User: Which surface of the Mucilaginibacter thioesterase does this nanobody cover?

Target: MEELTICYEYDFALTVRKKNGRLYKNHHIGAIGISFSTALFDAYTILKKQKCEILAINHVKAKSIAFAFDKDGAAVKISLKDRPPVMPDDYEKELSRLPKKH

Starting nanobody: QVQLQESGGGLVQPGGSLRLSCAASGSTFNIVLTGWYRQAPGKQREQVATITINGRTNYADSVKGRFTISRDNAKNTVYLQMNSLKPEDTAVYYCNAKRLSYETGVEDSWGQGTQVTVSS

A model of the two together, with the target as the first chain:
């Protein structure tokens, strides 16, 4: 019997500053998490490796998904059309929880 | 990204017990499934026990009632308590963690393995 793990796929439209100092206002990045915060952190870690700083979250699209795992541990992604995704009340509050630039 | 370090393997007589540990370090966020797998010589790797982020467990039929998986979130460590060991349990035991990754969906991390030998 497969067990479902509920999580969320996000498409973040961000304002980022790249290492050259330029701003990119509509930078899209996908992320997955069991919560908005863990998904945002996923995006943050990718962008940090690229030496990009997140300055704002402009827009977010989201959907609910599930993973089922078979007896060998292989994953199957399942879209959950009828389950609304979890969205935060305040994007700026979520940004403030990310590790600060040094 | 995630490094897994197993410990607790060794040689034990039939009927004995061992406790395996798997300590996770690195980027441990978004880990949704952690578990133990084993591989005996000449056989395919098989799932032994898993625990989800919600704490739900699953066991292979061959170990039900003898093995228990548990997790200590404060230590980022997952345990496998193995009781009533049989020669058939002899294998290299591997820890696995599945982390959500948008780029690949689910990302597997594996430990180096720890030998368990049950010998009469």
């Amino acid at each position: 019997m497969e067990e479902l793990t509920i999580c969320y796929e996000y498409d973040f439209a961000l304002t980022v500053r790249k290492k050259n100092g330029r701003l990119y206002k509509n930078h899209h990045i996908g992320a997955i998490g069991i919560s908005f915060s863990t998904a945002l952190f996923d995006a943050y870690t990718i962008l940090k490796k690229q030496k990009c700083e997140i300055l704002a979250i402009n827009h977010v699209k989201a959907k609910s998904i599930a993973f089922a795992f078979d007896k060998d541990g292989a994953a199957v992604k399942i879209s959950l059309k009828d389950r609304p995704p979890v969205m935060p009340d305040d994007y700026e509050k979520e940004l403030s929880r990310l590790p600060k630039k040094h | 990204q995630v490094q897994l370090q197993e410990s607790g393997g060794g040689l034990v007589q039939p009927g004995g017990s061992l406790r395996l540990s798997c300590a996770a370090s690195g980027s441990t966020f978004n880990i949704v499934l952690t578990g133990w797998y084993r591989q005996a010589p000449g056989k395919q790797r098989e799932q032994v026990a898993t625990i989800t982020i919600n704490g739900r467990t699953n066991y292979a039929d061959s170990v039900k009632g003898r093995f228990t998986i548990s997790r200590d979130n404060a230590k980022n460590t997952v345990y496998l308590q193995m009781n009533s060991l049989k020669p058939e349990d002899t294998a290299v035991y591997y820890c696995n963690a599945k982390r959500l990754s948008y780029e690949t969906g689910v990302e597997d991390s594996w430990g180096q393995g720890t030998q368990v030998t049950v010998s009469s």

Reply: It covers a largely hydrophobic patch of strands and a neighboring helix. In the binder's CDR3, L100 and V106 lie against target F67 and its neighbors. CDR1 reaches the helix around target F41, and CDR2 meets target I34 and E3. All structures and outcomes here are computed predictions, untested by experiment. Numbering runs sequentially along each chain, without an antibody scheme.

User: Is the binder mutant with F29L, R56K and K98R predicted to bind more strongly?

Reply: No, it is predicted to bind more weakly than the start, which stays. Originally, F29 rests on target F41, D42 and T45, R56 forms a salt bridge with target E3, and K98 hydrogen-bonds to the backbone of target G73. The mutant cannot be placed reliably, so it is unclear which of these fairly conservative substitutions is costly.

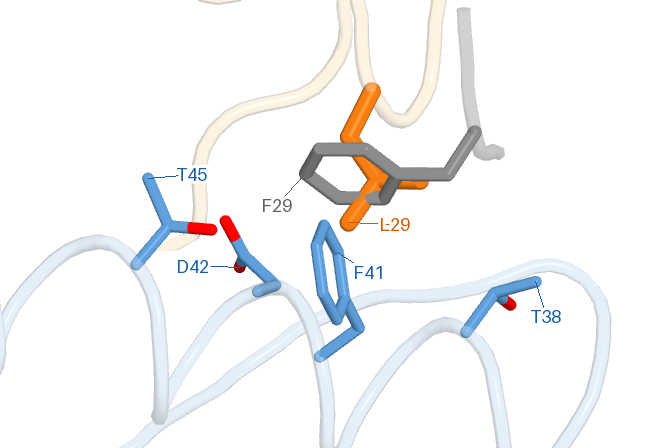
F29L beside target T38, F41, D42 and T45, with the old side chain gray, the new one orange and target residues blue. Throughout, dashed lines are the polar contacts of just the one model drawn; a bond that most other predictions lack is treated as absent in the text.

User: Will T52S, I53L and R56K let the binder engage the target more strongly?

Reply: No, predicted binding is about as strong, so the start stays. In CDR2, serine loses threonine's glancing contact with target E3, and leucine replaces isoleucine against target I34. Lysine still touches target E3 but forms no salt bridge, suggesting that the bridge is dispensable.

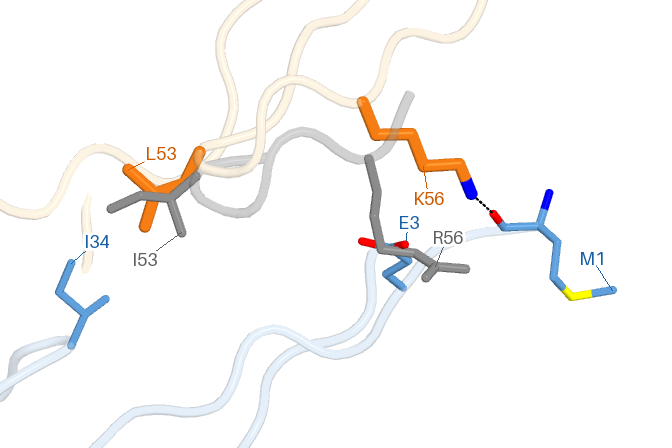
R56K and I53L with target M1, E3 and I34.

User: With N30W and R56N, does the binder become less sticky?

Reply: Yes, it is predicted to be far less sticky, and both substitutions are dropped. N30 in CDR1 hydrogen-bonds to target T38 and the backbone of target I32. Tryptophan may be too bulky there, while R56N removes the charge facing target E3. The mutant has no dependable pose to confirm either explanation.

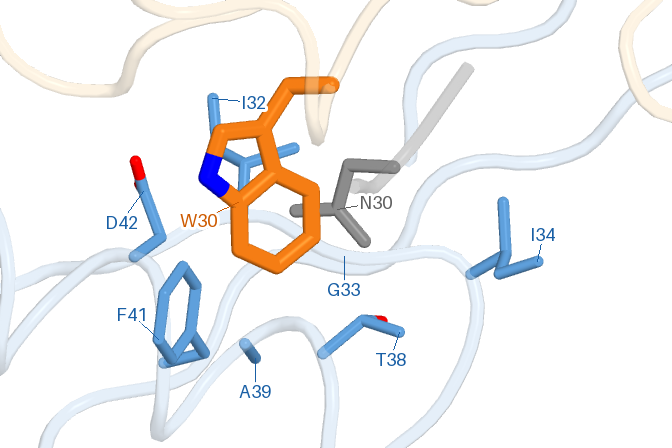
N30W among target I32, G33, I34, T38 and D42.

User: Is N30H with V106A an improvement on the best design so far?

Reply: No, it is a large predicted step backward, with no clear placement on the target. Histidine may not reproduce asparagine's hydrogen-bond geometry, and alanine offers less surface than valine to target F67, F69 and A75. Either could be responsible, and the start stays.

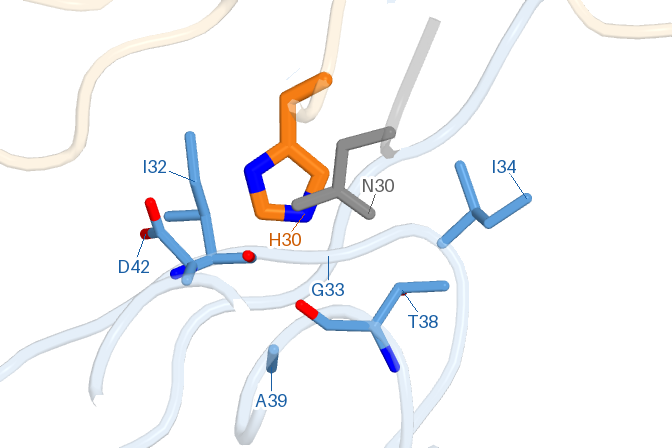
N30H near target I32, I34, T38 and D42.

User: How would F29H, N54Y and R56K change engagement with the target?

Reply: They strengthen predicted engagement, and all three are carried forward. Histidine keeps a ring against target F41 and adds a hydrogen bond to target D42, which phenylalanine's side chain cannot make. In CDR2, where N54 has no stable partner, tyrosine lies on target T5 and hydrogen-bonds to the backbone of target I6. Binder I53 also gains target T5, while position 56 lets go of target E3. No single substitution can take the credit.

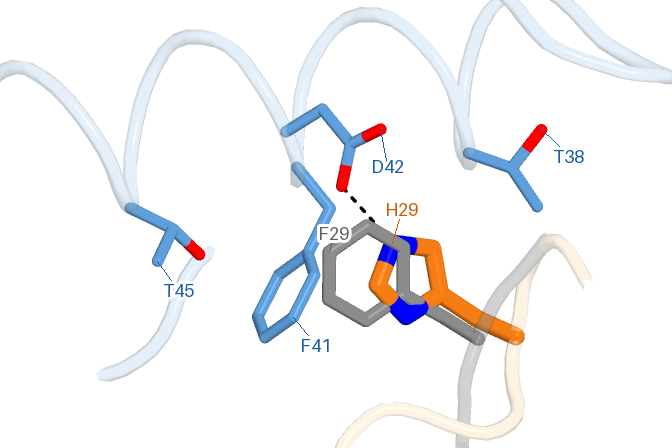
F29H beside target T38, F41, D42 and T45.

User: Is the mutant with K98L and L100H predicted to bind more strongly than that design?

Reply: No, far more weakly, and its predicted position is uncertain, so it is discarded. Leucine cannot replace lysine's side-chain hydrogen bonding near target G73. Histidine brings polarity to where L100 nestles among target C7, I32, G33 and F67, probably a poor match for that greasy patch.

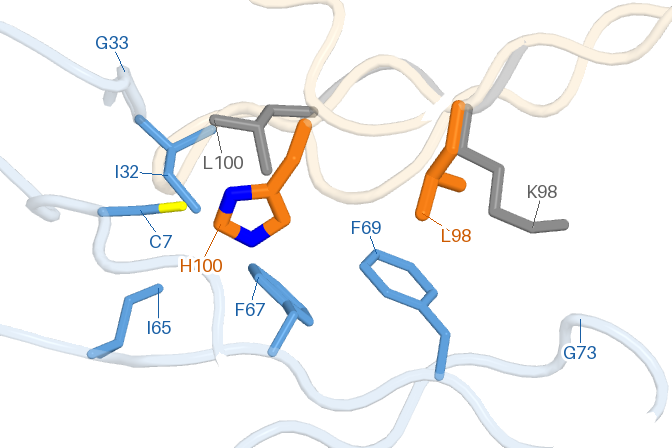
L100H and K98L laid onto the earlier design's pose, with target C7, I32, F67, F69 and G73.

User: Will L33S, Y54N and Y102P let the binder engage more strongly?

Reply: No, predicted engagement is far weaker, and none is kept. The substitutions remove a leucine from target F69, a tyrosine from target T5 and I6, and another from target G30, A31 and I32. Proline may also distort CDR3, but with no settled pose the causes cannot be separated.

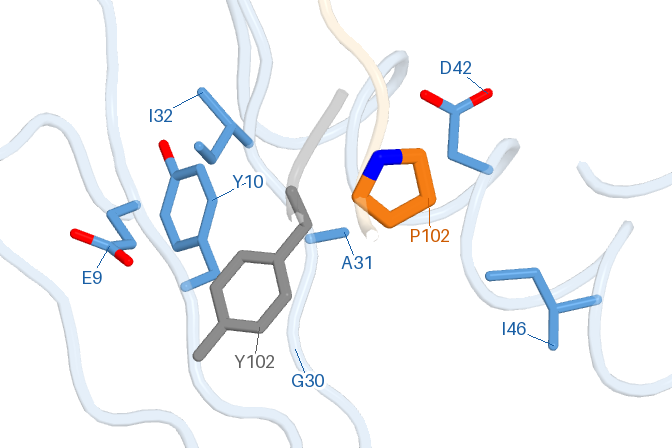
Y102P near target E9, G30, A31 and I32.

User: With T57I alone, does the binder become less sticky?

Reply: No, it is predicted to be about equally sticky, and the mutant is not adopted. Neither side chain at this CDR2 position holds on to the target. Elsewhere, binder H29 and N30 lose target T38 and binder I53 loses target T5, at no apparent cost.

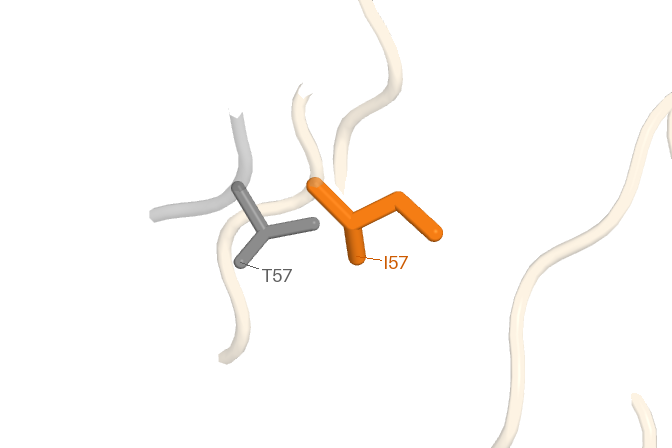
T57I, with no target residue close enough to be drawn.

User: Is H29Q with V106F an improvement on the best design so far?

Reply: No, it is a predicted step backward and is set aside. Glutamine keeps target F41 but loses target T38 and the hydrogen bond to target D42. Phenylalanine adds target F69 to valine's contacts with target F67 and A75. The loss at the helix may outweigh that gain, or the larger ring may itself fit poorly.

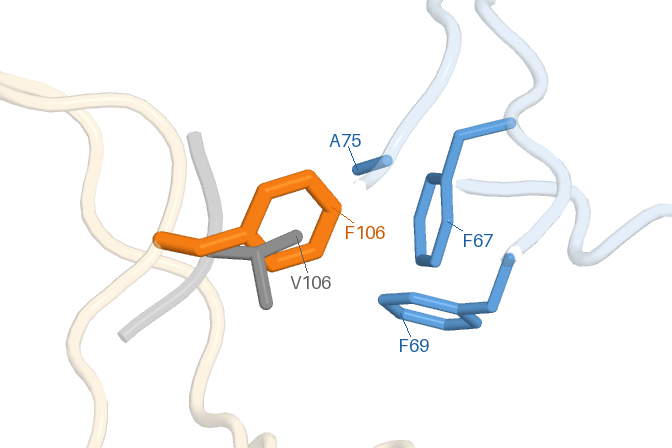
V106F with target F67, F69 and A75.

User: How would Y54R, Y102F and E103W change engagement?

Reply: They weaken it in the prediction, so none is retained. Arginine gives up tyrosine's hold on target T5 and I6 and only grazes target E3. F102 keeps target G30, A31 and I32 and adds target E9, while position 103 finds no lasting partner either way. Binder N30 loses its bond to target T38, and binder I53 leaves target T5. The cost may be shared.

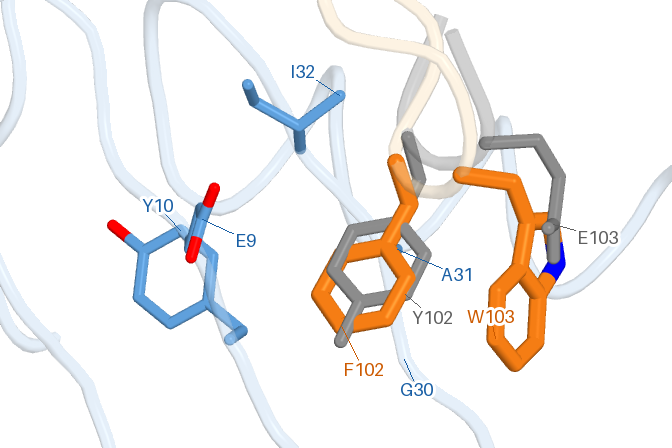
Y102F and E103W with target E9, Y10, G30, A31 and I32.

User: Is the mutant with L33A and Y54R predicted to bind more strongly?

Reply: No, it appears comparable, and the best design so far stays. Alanine in CDR1 still touches target F69, as leucine does. Arginine loses tyrosine's contacts, binder I53 leaves target T5 and I34, and binder N30 loses target T38. The contacts do not explain this tolerance, but it suggests that Y54 is not essential.

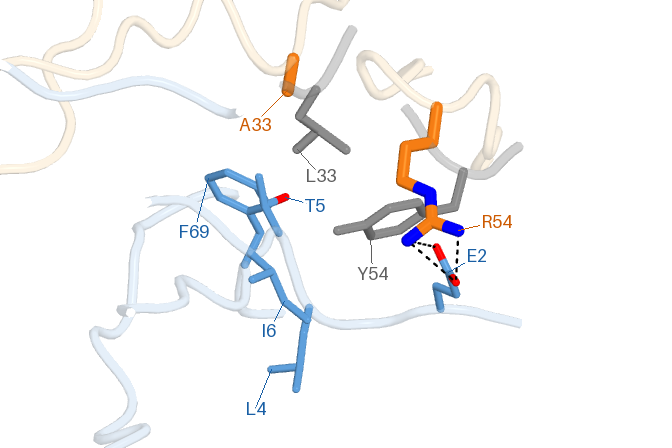
Y54R and L33A with target T5, I6 and F69.

User: Will T57I with G105L let the binder engage more strongly?

Reply: Yes, more strongly by prediction, and both are carried forward. Glycine in CDR3 has no side chain to offer, whereas leucine reaches target I65, F67 and K77. I57 remains off the interface, binder H29 and N30 lose target T38, and binder V32 loses target T5. Since T57I alone changes little, leucine's added hydrophobic coverage is the likely benefit.

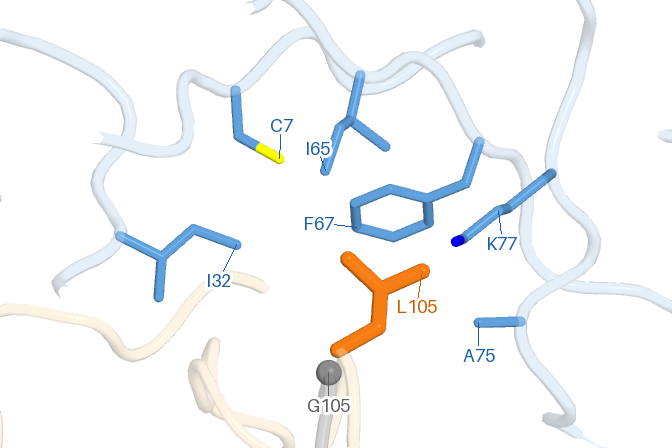
G105L with target I65, F67, A75 and K77.

User: With V32M, L100N and S101K, does the binder become less sticky?

Reply: Yes, the prediction is far less sticky, with no reliable docking, so the mutant is rejected. Asparagine replaces leucine with a polar amide at the hydrophobic patch around target I32 and F67, echoing L100H. However, methionine could also crowd target F69, and lysine adds bulk and charge where serine just brushes target I32.

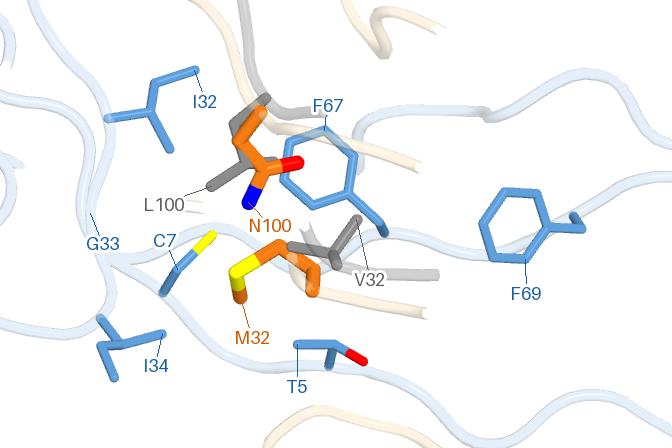
L100N and V32M with target T5, C7, I32, F67 and F69.

User: Is H29I with K98M an improvement on the best design so far?

Reply: No, it is a large predicted step backward, and neither is kept. Isoleucine touches target T38 and F41 but cannot hydrogen-bond to target D42. Methionine keeps target F69 but loses the backbone bond to target G73. Binder V32 and V106 also leave target F69. New contacts, including a salt bridge from binder K56 to target E3, apparently fail to compensate, suggesting that one or both polar anchors matter.

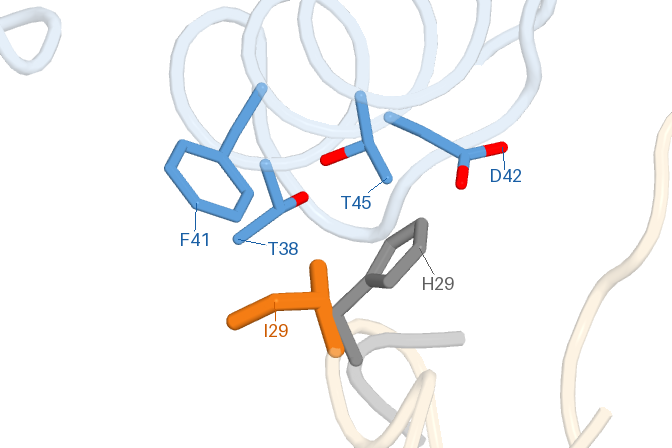
H29I beside target T38, F41, D42 and T45.

User: How would I53L and S101N change engagement?

Reply: They strengthen predicted engagement, and both are adopted. Their own contacts hardly change: position 53 stays on target I34, and position 101 still skims target I32. The benefit may be indirect, since binder H29 regains target T38, while binder N30 gains hydrogen bonds to target T38 and the backbone of target I34.

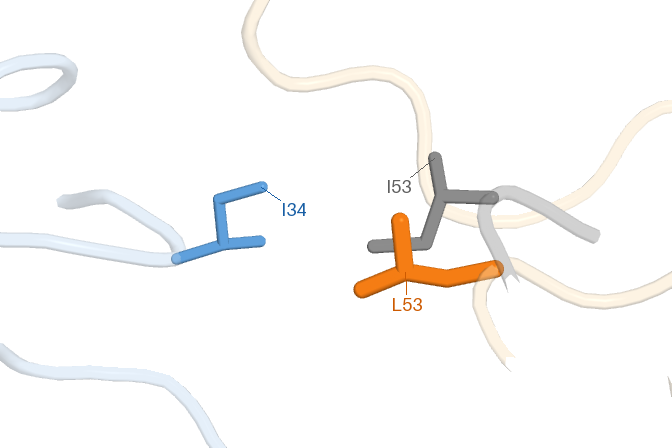
I53L beside target I34.

User: Is the T52S mutant predicted to bind more strongly?

Reply: Yes, predicted binding is stronger, and S52 is carried forward. In this design, threonine both presses against target E3 and hydrogen-bonds to it, whereas serine keeps only the bond. Losing a methyl group might ease the fit, but the contacts do not explain the gain. The earlier mutant containing T52S shows none, so context may matter.

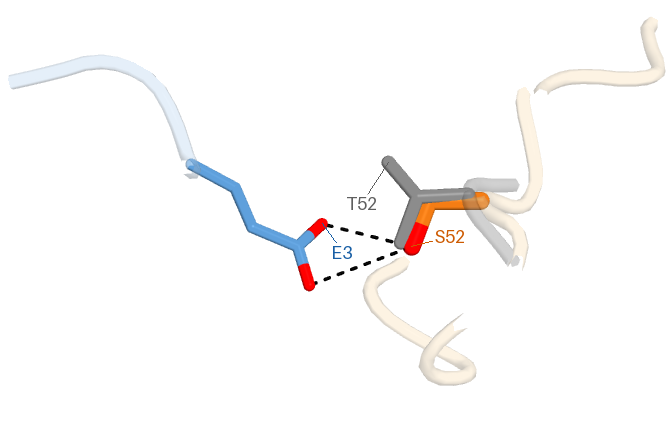
T52S beside target E3.

User: Will L105G let the binder engage more strongly?

Reply: No, it is expected to engage less strongly, so L105 stays. Glycine loses target K77 and scarcely reaches target F67, although framework Q47 of the binder gains a bond to the backbone of target K71. This reversal isolates position 105 and supports the idea that leucine's packing helps.

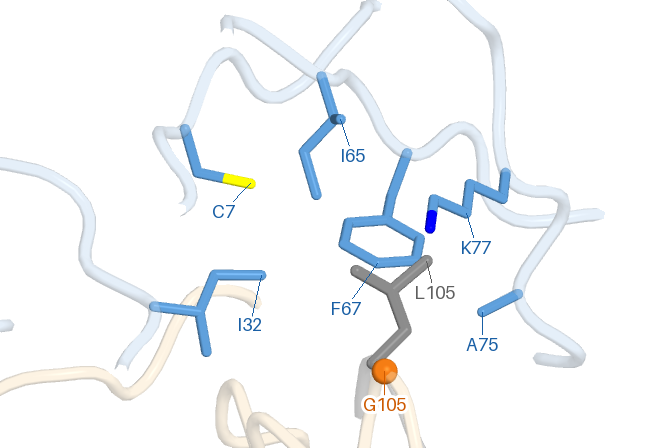
L105G with target I65, F67, A75 and K77.

User: With L53Y and L100Y, does the binder become less sticky?

Reply: Yes, it is predicted to be far less sticky, has no trustworthy pose and is dropped. L53 lies on target I34, and L100 fits among target C7, I32, G33, I34 and F67. Tyrosine's larger, hydroxyl-tipped ring may be hard to accommodate at either site.

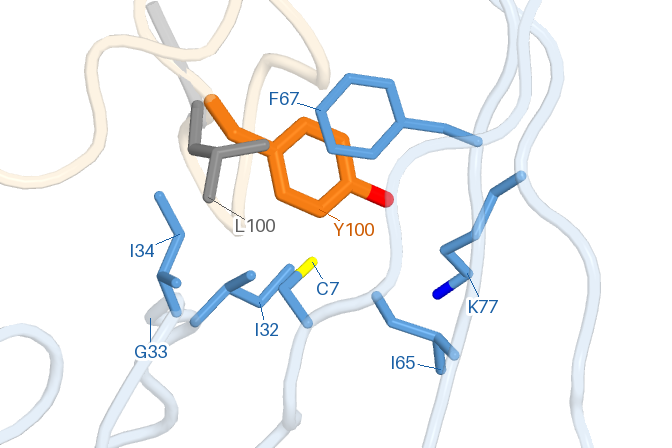
L100Y among target C7, I32, G33, I34 and F67.

User: Which design is best overall?

Reply: The one carrying F29H, T52S, I53L, N54Y, R56K, T57I, S101N and G105L. It is predicted to bind far better than the start, with a confidently modelled interface.

Final nanobody: QVQLQESGGGLVQPGGSLRLSCAASGSTHNIVLTGWYRQAPGKQREQVATISLYGKINYADSVKGRFTISRDNAKNTVYLQMNSLKPEDTAVYYCNAKRLNYETLVEDSWGQGTQVTVSS

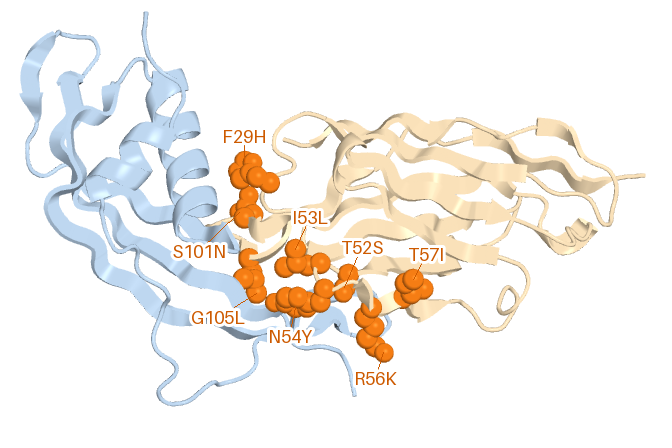
The whole final complex, with the target pale blue, the binder pale orange and side chains that differ from the start as orange spheres.

User: What does this target want from a binder?

Reply: The predictions favor aliphatic side chains over the target's strands: binder L100 between target I32 and F67, L105 and V106 around target F67, and L53 on target I34. Of these, only L105 is tested alone.

Around that core, they favor well-placed polar groups. Binder H29 combines a ring on target F41 with a hydrogen bond to target D42, which also forms a salt bridge with binder R99. The small amide of binder N30 bonds to both strand backbone and helix, K98 to the backbone of target G73, and the compact S52 to target E3. Binder Y54 and Y102 add aromatic packing and hydrogen bonds, though Y54 appears replaceable.

The predictions argue against polar or aromatic residues at binder position 100, rings at 30, glycine at 105, and removing the hydrogen-bonding groups at 29 and 98. Apart from glycine at 105, these warnings come from combined substitutions, so each remains an inference.